# Recognition of an anti-sigma F factor antagonist by a minibinder

The target, an anti-sigma F factor antagonist from Eubacteriales (possibly one domain of it): MNLEFEYIKEDKLLIVKIIAEIDHHTTEKLRRKIDNEITRYMPRKVIFNFDKVSFMDSAGIGMIIGRYKIIKMLGGELEIKNVSRSIRKVFEMSGITKIIKLEEGEVYA

The starting 80-residue binder: NDPNRELIILRIIEVDDADELFRALEDAGLELQERWHEFGISEYSATAHFDGLEFVFEVVVNEDTNRAVLFIHIYRELDQ

Predicted starting complex, target first:
Amino acid sequence: MNLEFEYIKEDKLLIVKIIAEIDHHTTEKLRRKIDNEITRYMPRKVIFNFDKVSFMDSAGIGMIIGRYKIIKMLGGELEIKNVSRSIRKVFEMSGITKIIKLEEGEVYA
Amino acid sequence: NDPNRELIILRIIEVDDADELFRALEDAGLELQERWHEFGISEYSATAHFDGLEFVFEVVVNEDTNRAVLFIHIYRELDQ
Repeated sequence: MNLEFEYIKEDKLLIVKIIAEIDHHTTEKLRRKIDNEITRYMPRKVIFNFDKVSFMDSAGIGMIIGRYKIIKMLGGELEIKNVSRSIRKVFEMSGITKIIKLEEGEVYA
Repeated sequence: NDPNRELIILRIIEVDDADELFRALEDAGLELQERWHEFGISEYSATAHFDGLEFVFEVVVNEDTNRAVLFIHIYRELDQ
């Protein structure tokens, strides 16, 4: 399974744990599954947990921006946690950090 | 997962000046095409073929800083 979802009803929080490389081969399925859960729960906040993501290319950037657009249109917030040092640099250079906050923190476990 | 090609190399290059990068790629004969533009971020791509290899160049530009990230995918073409 390339994704794990946890919805915390009390906080209207959807946690999306990505357990795959994010690239041209995986992004369509990831998009579809994430969009389904966002539509199902209508969360106030979404967290993408990147602690298992070792690789991402430009398709991954496009996927994240597309989800940001959807979440913001629904009045929600998007946050990304546990990004590796190399992926963080990509997000900073590309400009994603201007619209989406990256947090470093301990993994829940 | 693409039956027509196999990824053999990926390079990710941080670029401080997107204009210089575009000039270098165009001087090398690549025709960059804009794929999308959102929130001051844009992606361009070009493809080249040489000696059974496919080179896919993808450039993501931060339009506010004019910095970029260049992704180079090199695939071995699989005959059909």

The binder laid its β-sheet across target helices bearing Ile61, Ile65, Val90 and Met93. The target's Phe55 and Asp57 lay in a neighboring loop, and its Lys69, Lys89 and Lys98 offered positive charge. All structures and binding effects here were modeled, and none was tested experimentally.

Each round made replacements in the binder, starting from the best design so far and judged against it. Replacements were carried forward only where stated.

## The sheet and its flanking loops

In the first round, changing arginine 67 to glycine and phenylalanine 71 to histidine rendered the binder far less potent in prediction. On strand 5, Arg67 had rested against target Met93, and Phe71 against target Asp57, Ser58 and Ile61. The variant could not be placed reliably, perhaps because both replacements gave up nonpolar surface.

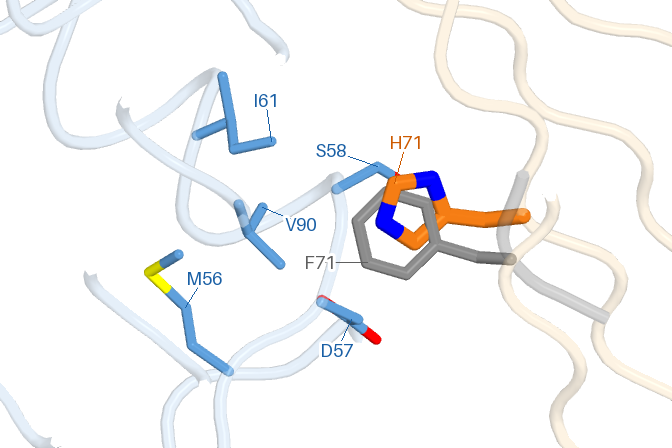
Phenylalanine 71 to histidine near target Asp57, Ser58 and Ile61, with the old side chain gray, the new orange and target residues blue. In every panel, a dashed line is a polar contact in that particular model; only those that persist from model to model count as bonds in the text.

Round two changed isoleucine 12 to leucine and valine 61 to alanine, and the computed verdict was an equivalent binder. Both strand positions only grazed the target, near its Val90 and Ser94 respectively, so probably little depended on them.

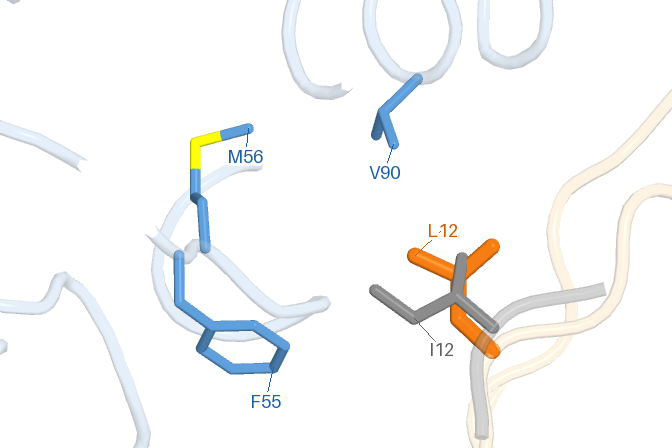
Isoleucine 12 to leucine beside target Phe55, Met56 and Val90.

Round three changed leucine 10 to arginine, glutamate 58 to lysine and asparagine 62 to histidine, which the model suggested lowered affinity sharply. Arg10 formed a salt bridge to target Glu21, and His62 reached target Lys98. However, Lys58 on strand 4 lost the glutamate's hydrogen bonds to target His24 and Ser58, and binder His73 lost its bond to target Asp57. The polar losses may have outweighed the gains.

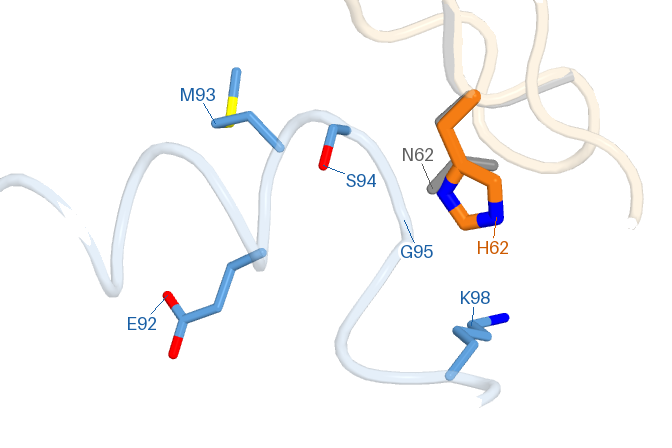
Asparagine 62 to histidine near target Ser94, Gly95 and Lys98.

The fourth variant, with glutamate 38 to tyrosine, phenylalanine 39 to glycine and aspartate 64 to threonine, was predicted to underperform badly. The acids had paired with target Lys69 and Lys98, while the Phe39 loop had nestled against target Ile65, Tyr68, Lys69 and Ile99. With all these side chains replaced, no dependable binding arrangement emerged.

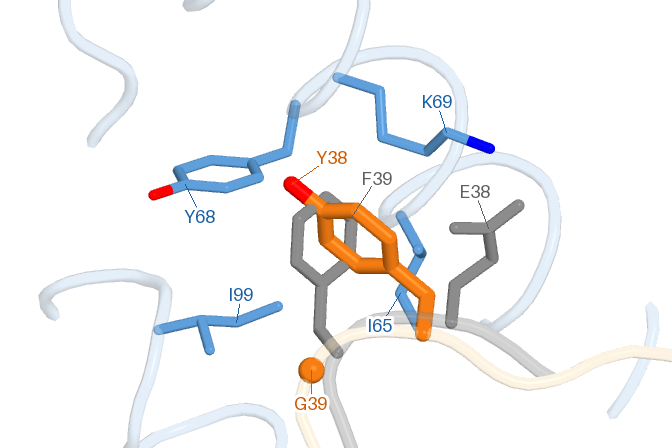
Glutamate 38 to tyrosine and phenylalanine 39 to glycine near target Ile65, Tyr68 and Lys69.

## Around target Met93 and Ile65

With aspartate 16 to glutamate and arginine 67 to glutamine in round five, predicted binding was stronger, and both were carried forward. Gln67 lay against target Met93 as arginine had, and loop position 16 still only brushed it, so the contacts did not explain the gain.

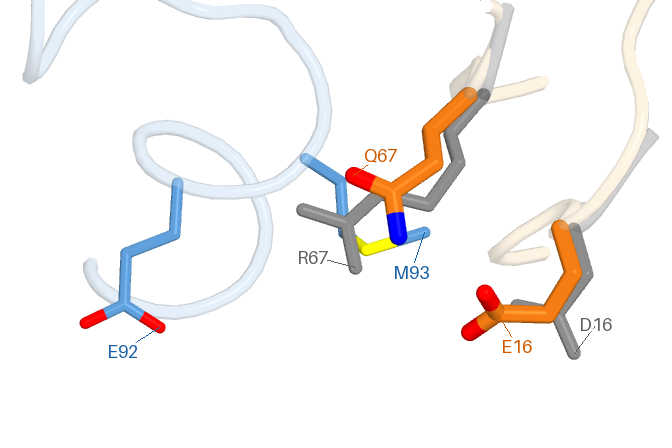
Arginine 67 to glutamine and aspartate 16 to glutamate near target Glu92 and Met93.

Once round six introduced glutamate 38 to tyrosine and valine 69 to glutamine, the modeled binding became much weaker. Tyr38 kept its packing but could not form the salt bridge to target Lys69. Gln69 hydrogen-bonded to the backbone of target Val90, yet placed a polar amide against Val90 and Met93, whose nonpolar side chains plausibly suited valine better.

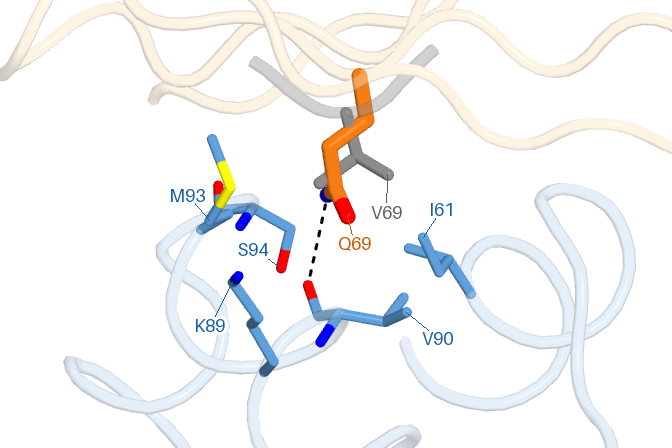
Valine 69 to glutamine beside target Val90, Met93 and Ser94.

In round seven, leucine 10 to isoleucine, tryptophan 36 to tyrosine and alanine 68 to valine made for lower predicted potency. Positions 10 and 68 kept similar contacts. On strand 2, Tyr36 still covered target Gly62 and Ile65 but no longer Ile61, suggesting that the larger indole fitted this surface better.

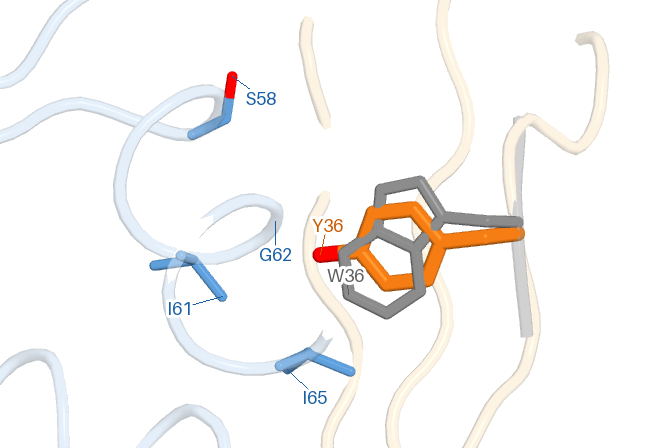
Tryptophan 36 to tyrosine over target Ile61, Gly62 and Ile65.

Round eight combined glutamine 67 to aspartate, valine 69 to isoleucine and phenylalanine 71 to histidine, for a computed verdict of severely impaired binding. The original strand 5 residues had spanned the target from Met93 to Asp57. No trustworthy complex was obtained, as in the earlier round containing His71, though that replacement was never tried alone.

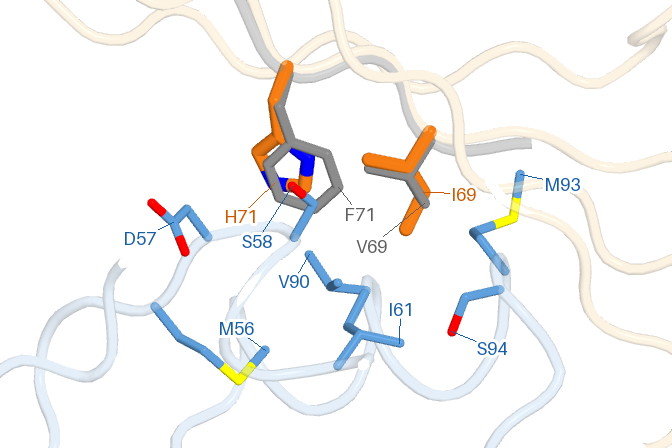
Phenylalanine 71 to histidine and valine 69 to isoleucine, laid onto the earlier design's pose near target Ile61, Val90 and Met93.

According to the model, round nine's isoleucine 41 to histidine and valine 60 to aspartate probably cut affinity steeply. Ile41 on strand 3 had met target Ile65, Gly95 and Ile96, and Val60 on strand 4 had met target Ile61 and Ser94. The variant's placement was uncertain, but burying polar or charged groups there would likely be costly.

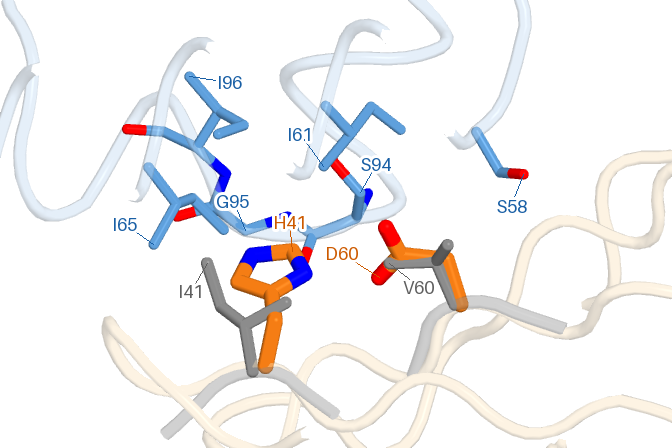
Isoleucine 41 to histidine and valine 60 to aspartate, laid onto the earlier design's pose near target Ile61, Ser94 and Ile96.

## The patch at target Tyr68 and Lys69

The tenth variant, glutamate 38 to glutamine with phenylalanine 39 to tryptophan, fell far behind the best design so far in prediction. Trp39 retained phenylalanine's partners, but neutral Gln38 lost the salt bridge to target Lys69, and binder Trp36 slipped off target Gly62. Lost charge, added bulk or both could have been responsible.

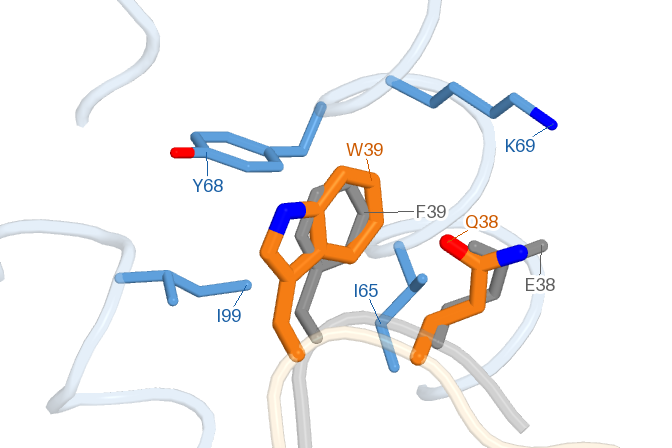
Phenylalanine 39 to tryptophan and glutamate 38 to glutamine near target Ile65, Tyr68 and Lys69.

With glutamate 38 to alanine and valine 69 to alanine in round eleven, binding was expected to be weaker. The salt bridge to target Lys69 disappeared, and the short methyl groups scarcely reached target Ile65, Val90 and Met93. Both positions appeared to need more reach.

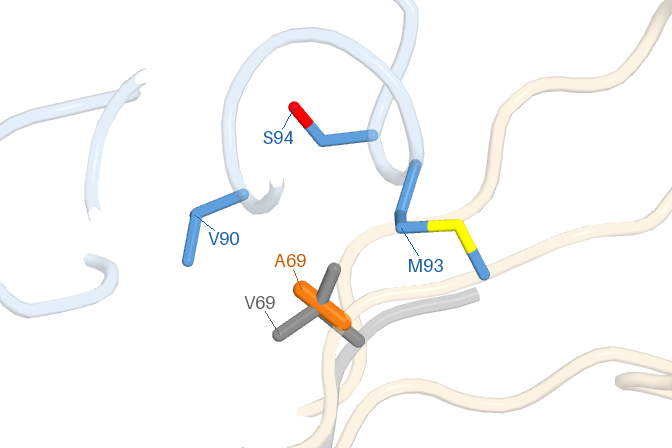
Valine 69 to alanine beside target Val90, Met93 and Ser94.

After round twelve changed asparagine 1 to aspartate and phenylalanine 39 to aspartate, the design became a far weaker binder in the model. Terminal Asp1 gained a hydrogen bond to target His25. Asp39 kept only target Ile99, losing Ile65, Tyr68 and Lys69; a small carboxylate was presumably a poor substitute for a ring on this largely nonpolar patch.

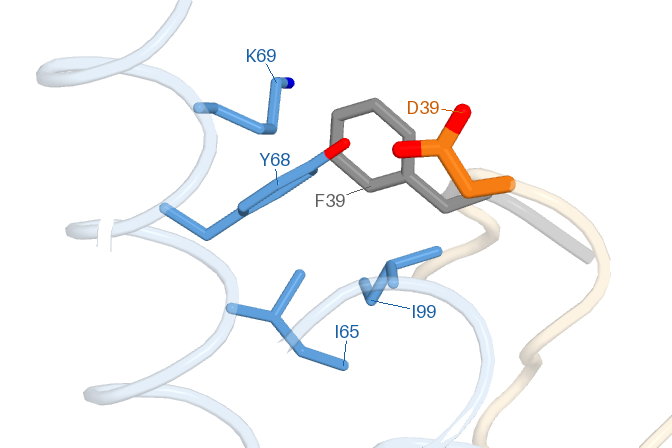
Phenylalanine 39 to aspartate near target Ile65, Tyr68, Lys69 and Ile99.

Round thirteen's asparagine 1 to leucine, phenylalanine 39 to valine and phenylalanine 71 to leucine greatly reduced predicted potency. Asn1 had hardly touched the target, whereas both rings had packed broadly against it. The model found no convincing fit, hinting that hydrophobicity alone could not replace their shape.

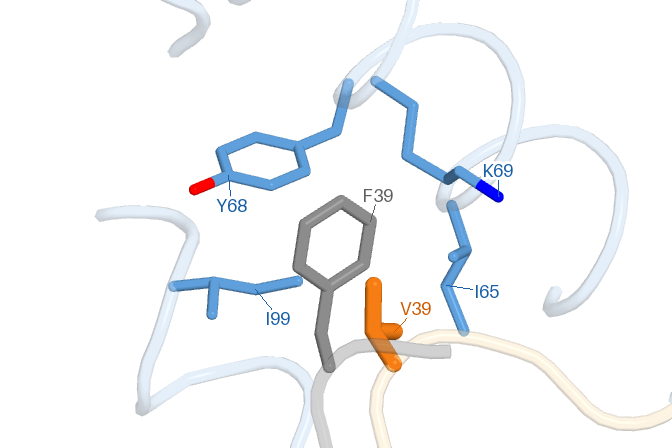
Phenylalanine 39 to valine near target Ile65, Tyr68, Lys69 and Ile99.

## The rim, from target His25 to Lys98

Round fourteen changed asparagine 1 to aspartate and glutamine 67 to glutamate, and the modeled verdict was essentially no change. Asp1 leaned on target His25, and Glu67 stayed against target Met93. This tolerance of Asp1 pointed to Asp39 as the likely cause of round twelve's decline.

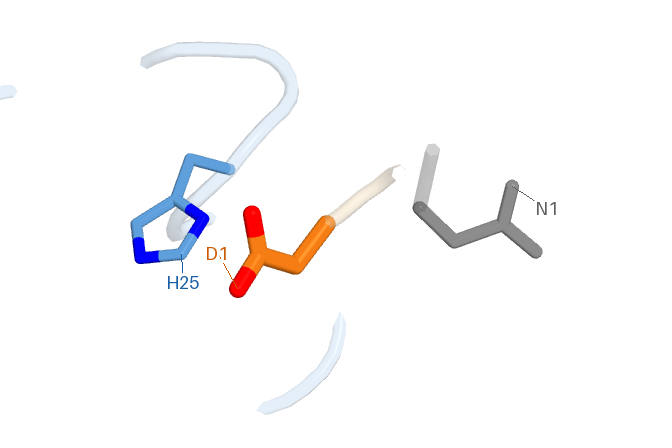
Asparagine 1 to aspartate beside target His25.

In round fifteen, asparagine 62 to leucine and alanine 68 to valine probably lowered affinity greatly, by the model's estimate. Asn62 had rested on target Ser94 and Gly95 and hydrogen-bonded to target Lys98, a bond leucine's side chain could not make. Ala68 had only skimmed target Met93. Without a reliable structure, the cause remained uncertain.

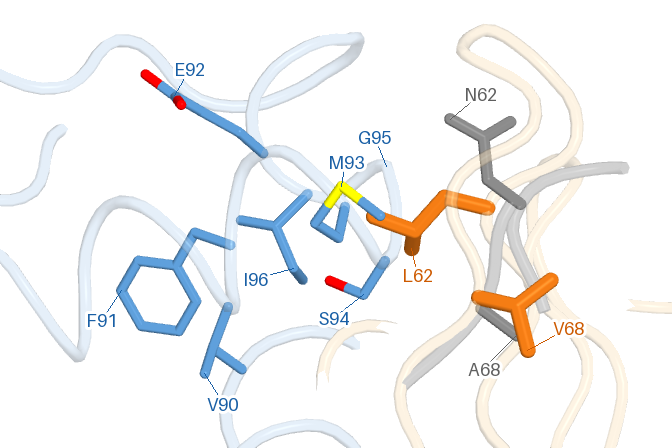
Asparagine 62 to leucine and alanine 68 to valine, laid onto the earlier design's pose near target Met93, Ser94 and Gly95.

## The loops at target Asp57 and Glu21

The sixteenth variant, glutamate 58 to aspartate with histidine 73 to asparagine, was computed to outperform the best design so far, and both replacements were kept. The smaller residues preserved hydrogen bonds to target Ser58 and Asp57, respectively. Binder Leu10 now reached target Asp57 and the Asn1 backbone bonded to target His25, although binder Phe71 left target Ile61. Shorter polar groups may have let this edge settle closer.

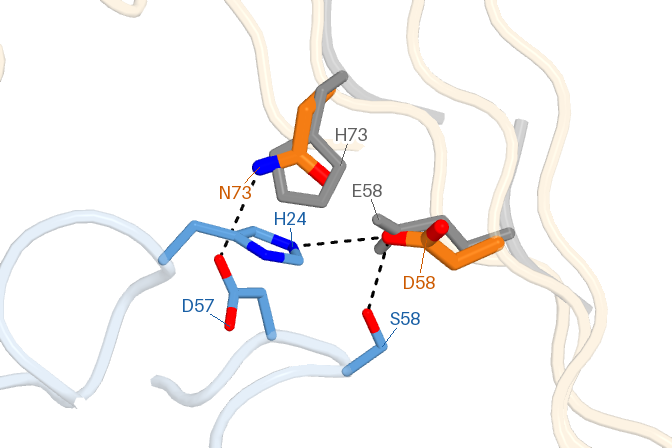
Glutamate 58 to aspartate and histidine 73 to asparagine near target His24, Asp57 and Ser58.

With isoleucine 12 to methionine and phenylalanine 71 to tyrosine in round seventeen, predicted binding was much weaker. Met12 packed against target Val90, and Tyr71 hydrogen-bonded to the backbone of target Met56. Meanwhile binder Leu10 and Asn73 lost their hold on target Asp57, and binder Val69 left target Met93. The new contacts seemed to come at the expense of established ones.

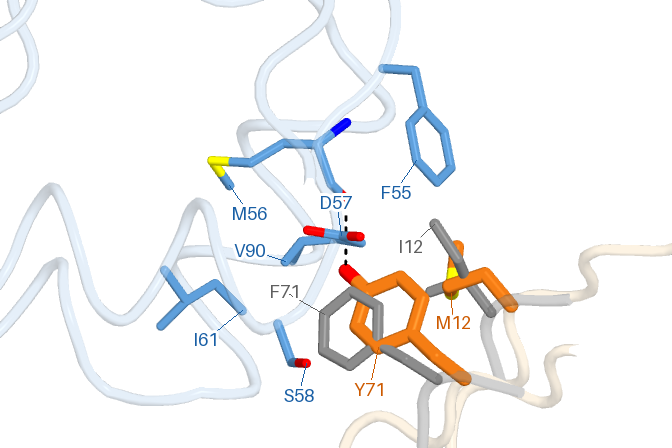
Phenylalanine 71 to tyrosine and isoleucine 12 to methionine near target Met56, Asp57 and Val90.

Once round eighteen introduced leucine 7 to arginine, glutamate 14 to leucine and glutamate 54 to glutamine, the design became a tighter binder in prediction, and all three were retained. On strand 1, position 7 went from no stable contact to salt bridges with target Glu21 and Asp23 and packing on target Phe55. Leu14 kept target Lys89 and Met93, offering them a nonpolar surface, while position 54 stayed clear of the target. Either strand 1 replacement might have helped, but neither was isolated.

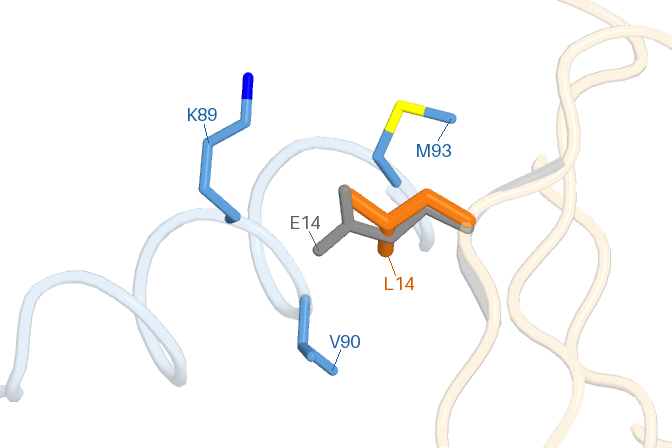
Glutamate 14 to leucine beside target Lys89, Val90 and Met93.

## The complete interface

The best design overall, predicted to bind far better than the start and with a confidently modeled interface, combined rounds five, sixteen and eighteen: NDPNRERIILRIILVEDADELFRALEDAGLELQERWHEFGISEYSATAHFDGLQFVFDVVVNEDTNQAVLFINIYRELDQ

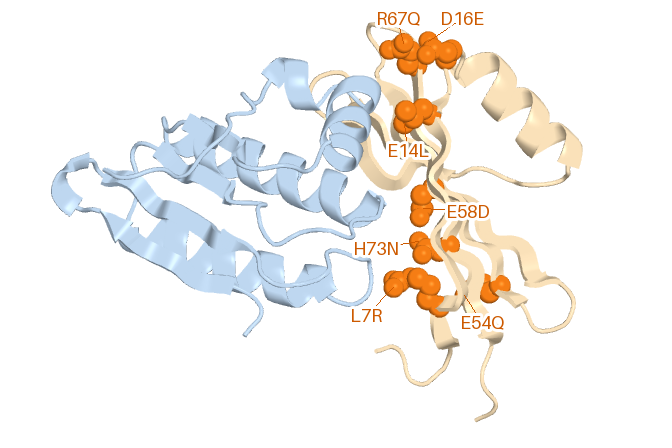
The whole final complex, with the target pale blue, the binder pale orange and side chains differing from the start as orange spheres.

Because replacements came in groups, individual preferences remained inferences. The predictions favored a nonpolar center: binder Trp36 over target Ile61, Gly62 and Ile65, Phe39 against target Tyr68 and Ile99, Ile41 by target Ile96, and Val69 and Phe71 toward target Val90.

Around that center they favored complementary charge, with binder Glu38 and Asp64 facing target Lys69 and Lys98, and Arg7 facing target Glu21 and Asp23. Short polar side chains suited binder positions 58, 62 and 73, bonding to target Ser58, Lys98 and Asp57, while Leu14 and Gln67 suited target Met93.

They disfavored designs that replaced the central aromatics, removed the acid at binder position 38, put polar groups at 41, 60 or 69, or gained a new hydrogen bond while surrendering existing packing.